Scientist: The target is the bacterial UPF0235 protein: MAIPTWLRECADGVEVFIYVQPGAKKTELAGDHDGALKLRINAPPVDGKANAAVIAFLADRCGVSKGKVLLLSGDTARRKRLQVIGITAASVVKQLAR

The starting nanobody, numbered sequentially along its chain, is: EVQLVESGGGLVQPGGSLRLSCAASGFSFEYFYMSWVRQAPGKGLEWIGRILTGGSTSYNPSLKSLVTISRDNSKNTLYLQMNSLRAEDTATYYCAKLSESGDPYSLSRSDYYWGQGTTVTVSS

Folding the sequences together gives this model.
Amino acid sequence: MAIPTWLRECADGVEVFIYVQPGAKKTELAGDHDGALKLRINAPPVDGKANAAVIAFLADRCGVSKGKVLLLSGDTARRKRLQVIGITAASVVKQLAR
Amino acid sequence: EVQLVESGGGLVQPGGSLRLSCAASGFSFEYFYMSWVRQAPGKGLEWIGRILTGGSTSYNPSLKSLVTISRDNSKNTLYLQMNSLRAEDTATYYCAKLSESGDPYSLSRSDYYWGQGTTVTVSS
Repeated sequence: MAIPTWLRECADGVEVFIYVQPGAKKTELAGDHDGALKLRINAPPVDGKANAAVIAFLADRCGVSKGKVLLLSGDTARRKRLQVIGITAASVVKQLAR
Repeated sequence: EVQLVESGGGLVQPGGSLRLSCAASGFSFEYFYMSWVRQAPGKGLEWIGRILTGGSTSYNPSLKSLVTISRDNSKNTLYLQMNSLRAEDTATYYCAKLSESGDPYSLSRSDYYWGQGTTVTVSS
């Protein structure tokens, strides 16, 4: 199985690279770009609201609790690196890539 | 800028207890896991444990009976409770946050932002 450029396997889950586009009318995936999976979010890009929205989206889509979704980098940046614990790369591809 | 300031170190007798604190600033503390690491004089870095954003902890098996990590996200503060201290626990204790390109499965100084450390001396 080919691993998307926005996904990296790790010992107890996966790392996912997300490019966040805030200010959207609804939260939805918007394809991949430059090694990240684009996510439009219905949230402003400040004060951690984008972080909370990305974490909630991934947790819900991957079927894990929010505590299993960790922000690794990109606190104030649109490009974010996250870890999802307790899920396989195959499952993430099924849930996020369609 | 990421800043981590450890405190609470000092001299304690064998069998004693000590609680260390780490004040964090310059990042959204509640979204990042945090780690404790120590370095005994003349030795390498030793991982103590980590705490995830939801409060779930993982510990170095050799230390898990001696330590408890907690966090207070409303105060941007990380804690290390240590009990039944021994002379071999004498070290500088650091809190650590993964760097932007850091490897969470590696213990390298370049993989983390570090505080200045707080020194714990266990001696009679």

Colleague: All structures and binding effects here are predicted, not measured.

Scientist: What does S99F do in the binder's CDR3, where the serine only grazes target L72 and R81?

Colleague: It ranks far worse than the starting sequence, which stays the parent sequence. No reliable binding pose emerges, and the serine's faint contacts don't explain why.

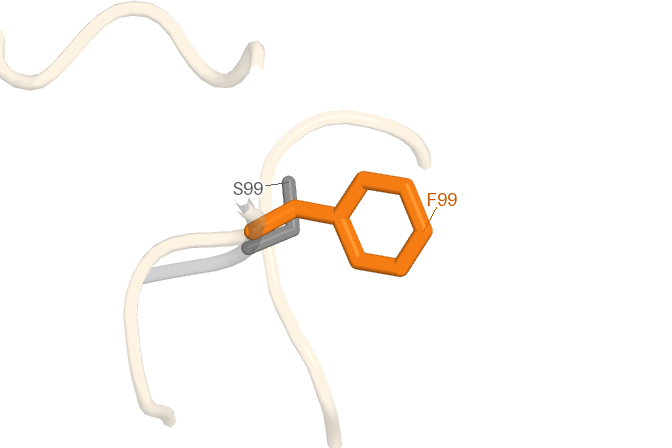
Binder mutation S99F, with no target residue near enough to draw; close-ups show old side chains in gray, new ones in orange and target residues in blue. Each close-up shows one of several predicted models, with close polar atoms joined by dashes; the discussion ignores those that don't recur across predictions.

Scientist: How about L52M with Y105K? L52 in CDR2 rests on target L70. Y105 in CDR3 lies against target C10, A11 and D12, and hydrogen-bonds to D12 and Q83.

Colleague: The calculation strongly disfavors the pair and finds no convincing complex. Lysine may be a poor substitute for a flat ring, even near an acidic residue, but either mutation could be responsible.

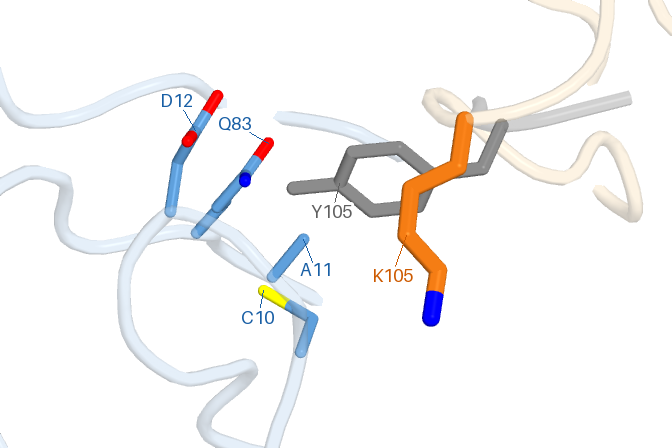
Y105K beside target C10, A11, D12 and Q83.

Scientist: What if Y105H comes with Y31L and F32Q in CDR1? Y31 touches target N51, A52, I55 and L71 and hydrogen-bonds to the G48 backbone, while F32 meets target L71, L72 and D75.

Colleague: That design ranks far worse, and its position on the target is uncertain. Changing these aromatic residues together probably gives up too much nonpolar packing.

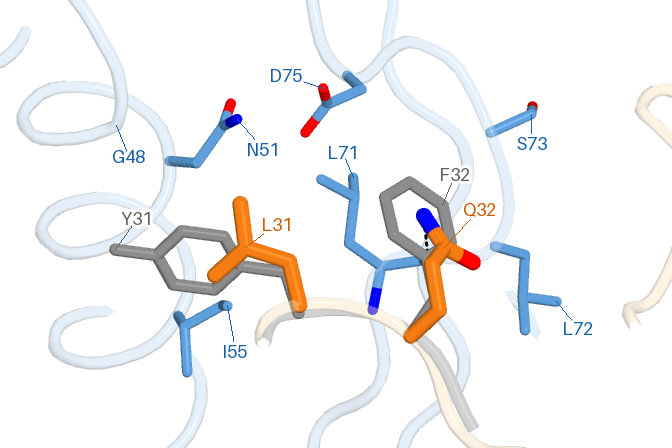
Y31L and F32Q among target G48, N51, I55, L71, L72 and D75.

Scientist: And T53P in CDR2? The threonine just brushes target L70.

Colleague: It ranks better and becomes the parent sequence. P53 now sits against target L70. Proline's nonpolar ring likely suits that leucine better than threonine's partly polar side chain, and it may also steady the loop.

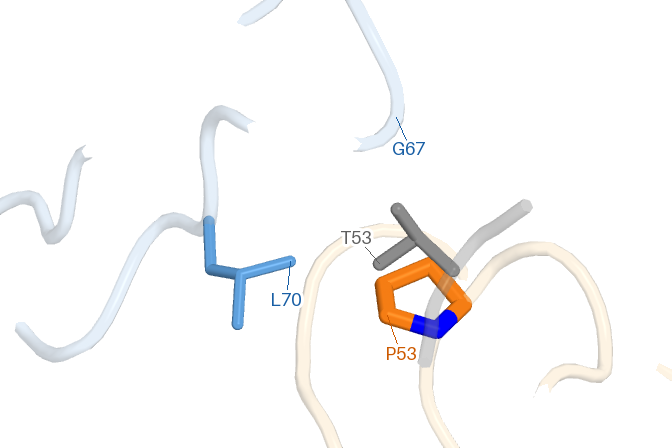
T53P near target G67 and L70.

Scientist: Next come Y33F, M34L and G102S. In CDR1, Y33 touches target L72 and M34 has no lasting contact. In CDR3, the G102 backbone hydrogen-bonds to target R81.

Colleague: The calculation favors this design, so all three mutations carry forward. F33 reaches both target L70 and L72, L34 stays off the interface, and S102 keeps the backbone bond. Binder Y31 gains a backbone-to-backbone hydrogen bond with target L71, and binder P104 takes over from L98 against target L72, while binder E100 loses a backbone bond to target S73. Dropping a hydroxyl beside leucines plausibly helps, though no mutation is tested alone.

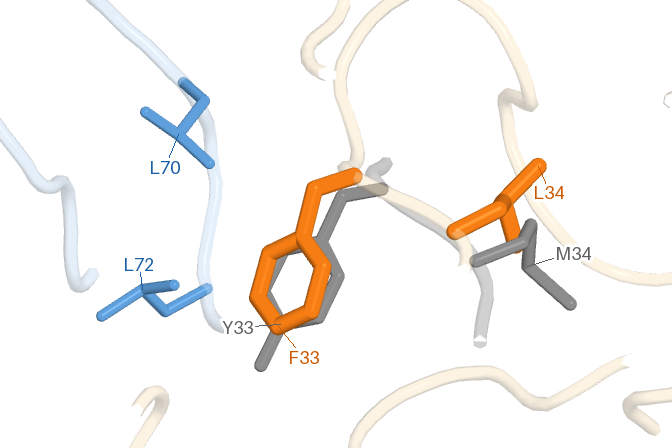
Y33F and M34L with target L70 and L72.

Scientist: What about Y105L by itself? The tyrosine still covers target C10, A11 and D12, bonding to Q83 and to the side chain and backbone of D12.

Colleague: It ranks far worse than the parent sequence. L105 has no steady hold on the target, and a new contact between binder Y31 and target A52 doesn't compensate. Hydrophobicity alone seems insufficient here: leucine lacks tyrosine's reach, flat face and hydroxyl.

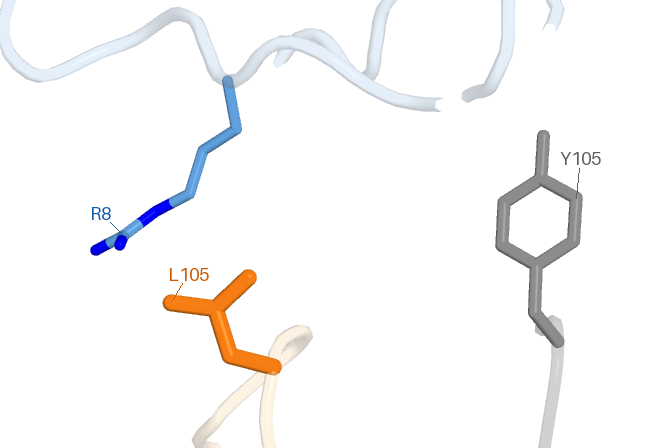
Y105L near target R8, with the old binder laid onto the new pose.

Scientist: Consider Y31L, E100P and S102D. Y31 now contacts target N51, I55 and L71. E100 touches target S73 and bonds to the G74 backbone, and S102 has its backbone bond to target R81.

Colleague: The combination is heavily disfavored, with no dependable pose. Leucine may underfill the tyrosine's site, or proline may distort CDR3. The aspartate's effect can't be separated from theirs.

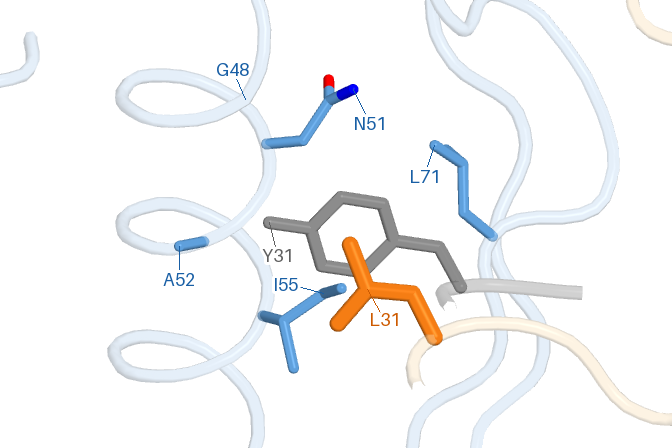
Y31L beside target G48, N51, A52, I55 and L71.

Scientist: How do S102Q and Y105R fare, changing the serine bonded to target R81 and the tyrosine bonded to target D12 and Q83?

Colleague: They rank much worse, and the binder can't be placed with confidence. Arginine might look like a partner for target D12, but charge probably can't replace the tyrosine's fit. The glutamine may contribute too.

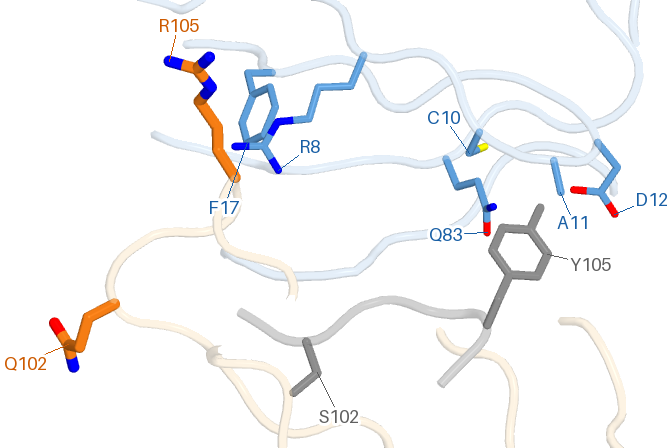
Y105R and S102Q laid onto the earlier design's pose, with target R8, C10, A11, D12, F17 and Q83.

Scientist: And Y31W alone, where tyrosine lies against target N51, I55 and L71?

Colleague: The calculation strongly disfavors it, leaving no trustworthy pose. This site lies between a target helix and strand, and tryptophan's fused rings may be too bulky for it.

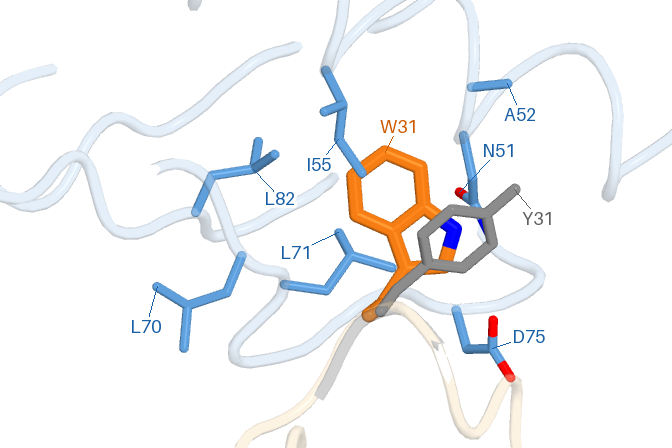
Y31W laid onto the earlier design's pose, with target N51, A52, I55, L70, L71, D75 and L82.

Scientist: What about S28Y with Y105F? S28 in CDR1 hydrogen-bonds to target D75 through both backbone and side chain, and Y105 bonds to target D12 and Q83.

Colleague: This design ranks far worse and yields no clear complex. Phenylalanine keeps the ring but lacks the hydroxyl, while tyrosine at 28 may be too long to bond as serine does. Either could explain the result.

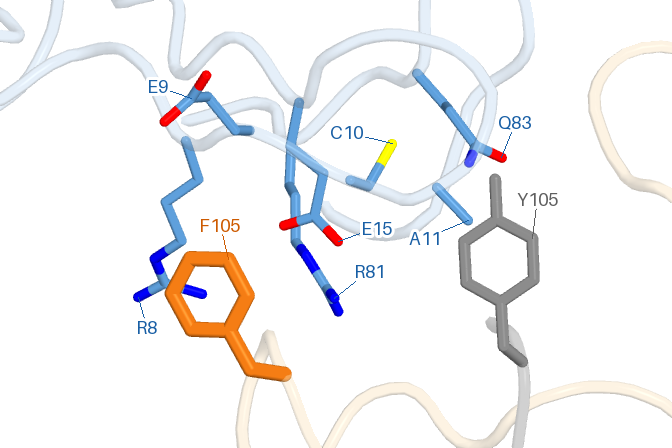
Y105F laid onto the earlier design's pose, with target R8, E9, C10, A11, E15, R81 and Q83.

Scientist: Suppose S99F is paired with D103N in CDR3. S99 has no stable target contact at this point, and D103 only skims target R81.

Colleague: The pair ranks better and joins the parent sequence. F99 still has no stable contact and N103 still skims target R81, so the contacts don't explain the gain. S99F alone is strongly disfavored in the starting sequence, which suggests its effect depends on D103N or on the mutations adopted since.

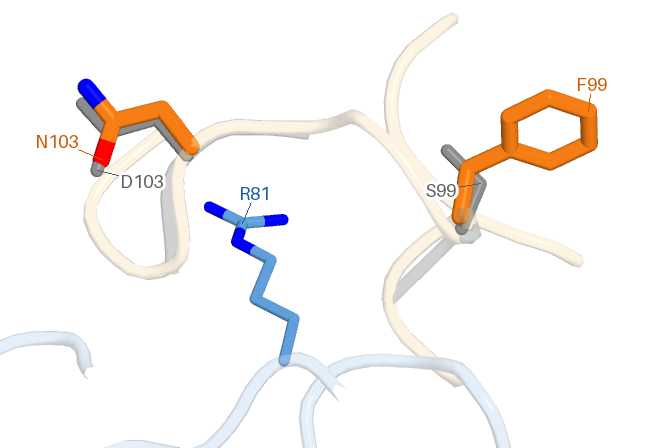
D103N and S99F with target R81.

Scientist: What happens with F33Y and E100S? F33 lies on target L70 and L72. E100 touches target S73, and its backbone bonds to target R81.

Colleague: The design ranks far below the parent sequence, without a credible pose. Restoring a hydroxyl beside the leucines may be costly, as may shortening the side chain that meets target S73.

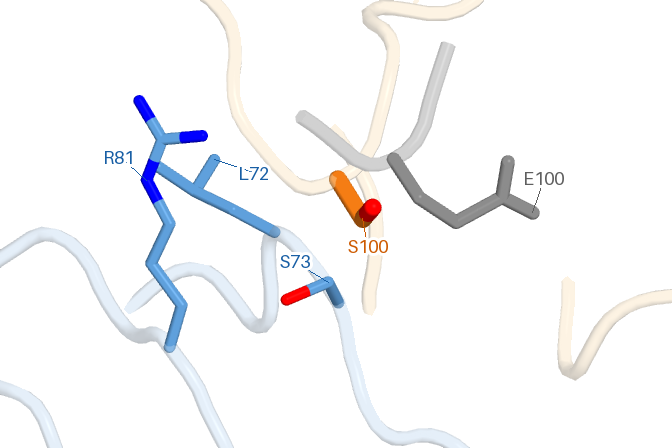
E100S near target L72, S73 and R81.

Scientist: And S28R, F33W and Y105W? The old residues meet target D75, the L70 and L72 pair, and the C10 to D12 loop, respectively.

Colleague: They are strongly disfavored together, and no binding arrangement is reliable. Every replacement is larger, so crowding is plausible, though where it occurs is unclear.

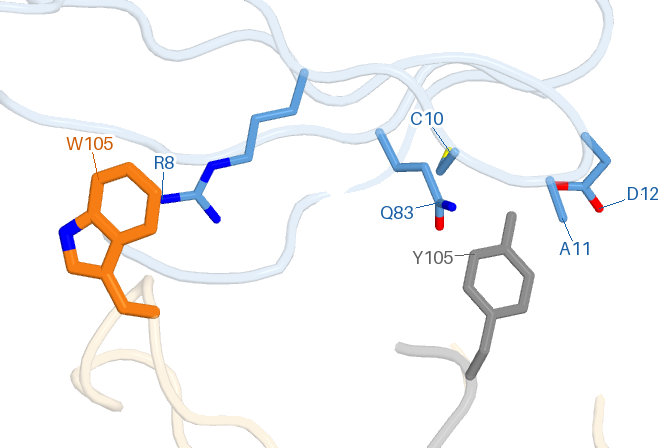
Y105W laid onto the earlier design's pose, with target R8, C10, A11, D12 and Q83.

Scientist: Take S28G, Y31H and S56Q. S28 bonds to target D75, Y31 contacts target N51, I55 and L71, and S56 in CDR2 hardly reaches target K68.

Colleague: That ranks much worse. G28 keeps the backbone bond to target D75, but the side-chain bond is gone. H31 retains the tyrosine's contacts, and Q56 remains marginal. The lost bond, or a more polar ring against target I55 and L71, could account for the drop.

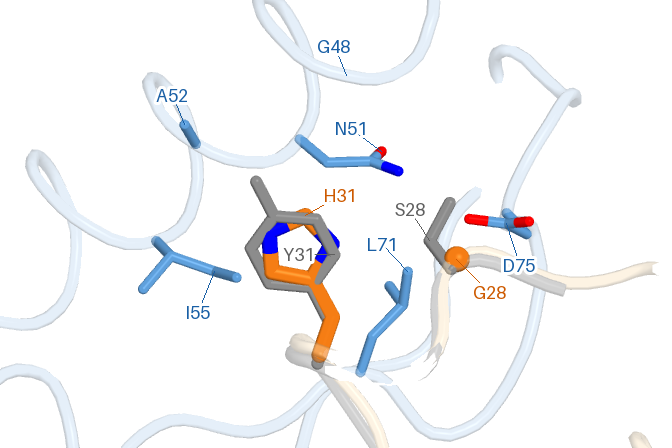
Y31H and S28G with target G48, N51, A52, I55, L71 and D75.

Scientist: What if P53T and S102G restore the starting residues? P53 rests on target L70, and the S102 backbone bonds to target R81.

Colleague: The calculation heavily disfavors the reversal. G102 keeps its bond, but T53 only grazes target V69 and L70. Binder F33 loses target L70, binder P104 loses target L72, and binder Y31 loses its backbone bond to target L71. New contacts from binder Y31, L52 and L98, to target A52, L70 and L72 respectively, don't make up for this. That fits proline's earlier benefit, although S102 may matter as well.

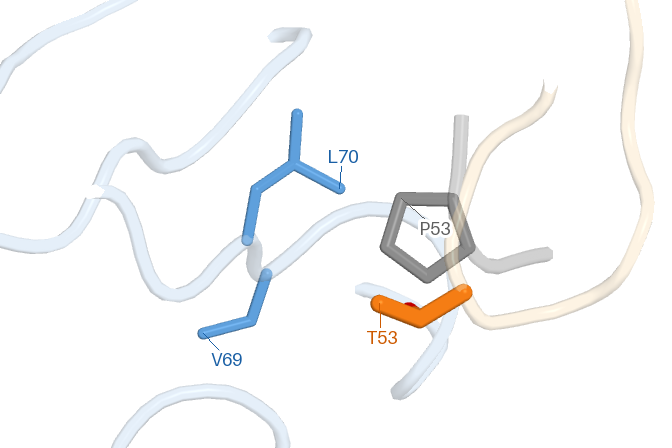
P53T beside target V69 and L70.

Scientist: How about F33I, G54D and Y105N? F33 covers target L70 and L72, G54 in CDR2 brushes target G67, and Y105 engages target C10 to D12 and Q83.

Colleague: It ranks far worse, with no well-defined pose. Losing the aromatic rings is a likely cause, but aspartate might also fit poorly where glycine sits.

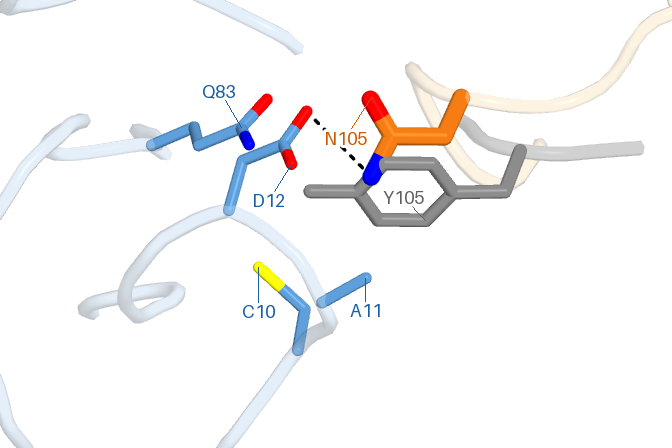
Y105N with target C10, A11, D12 and Q83.

Scientist: And Y31F with S101G? Y31 sits against target N51, I55 and L71, while S101 in CDR3 lightly touches target R81.

Colleague: It ranks about the same, so the parent sequence stays. F31 keeps those contacts and the backbone bond to target L71, and adds packing against target G48 and A52. G101 skims target S73 and R81. This suggests the ring at 31 matters more than its hydroxyl.

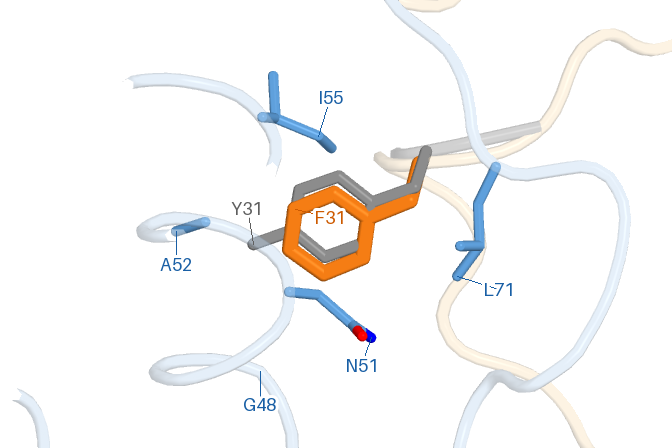
Y31F among target G48, N51, A52, I55 and L71.

Scientist: What about F33A, L34M and E100G? F33 contacts target L70 and L72, L34 has no steady partner, and E100 meets target S73 and R81.

Colleague: The design is strongly disfavored. A33 scarcely reaches target L70, G100 only brushes target E15 and R81, and M34 stays off the interface. Binder S102 loses its bond to target R81, and binder P104 and Y105 lose target L72 and C10, respectively. Trimming side chains probably removes packing and loosens CDR3.

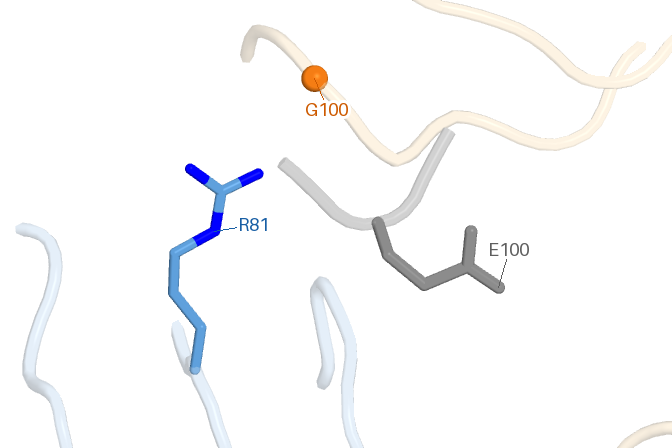
E100G near target R81, with the old binder laid onto the new pose.

Scientist: Which design ranks best overall?

Colleague: The one carrying Y33F, M34L, T53P, S99F, G102S and D103N. It ranks far better than the start, and its interface is predicted with confidence. Its sequence is: EVQLVESGGGLVQPGGSLRLSCAASGFSFEYFFLSWVRQAPGKGLEWIGRILPGGSTSYNPSLKSLVTISRDNSKNTLYLQMNSLRAEDTATYYCAKLFESSNPYSLSRSDYYWGQGTTVTVSS

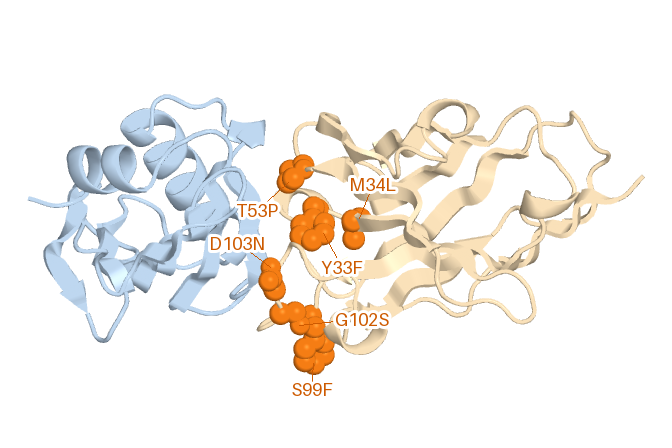
The final complex, with the target pale blue, the binder pale orange and side chains that differ from the start as orange spheres.

Scientist: So what does this target want from a binder?

Colleague: The predictions favor nonpolar cover for the target strand from L70 to L72, supplied by aromatic F32 and F33 and compact P53 and P104 on the binder. Binder position 31 suits tyrosine, or apparently phenylalanine, with its ring against target N51 and I55 and its backbone bonded to target L71.

Around that core, they favor a small hydrogen-bonding serine at binder 28 for target D75, glutamate at binder 100 against target S73, and CDR3 backbone bonds to target R81. Binder 105 is best kept as tyrosine, which covers the target's C10 to D12 loop and bonds to D12 and Q83.

They disfavor tryptophan at binder 31 and leucine at binder 105. Other replacements of Y105, and changes to S28, F33 or E100, also look risky, though that evidence comes only from combined mutations.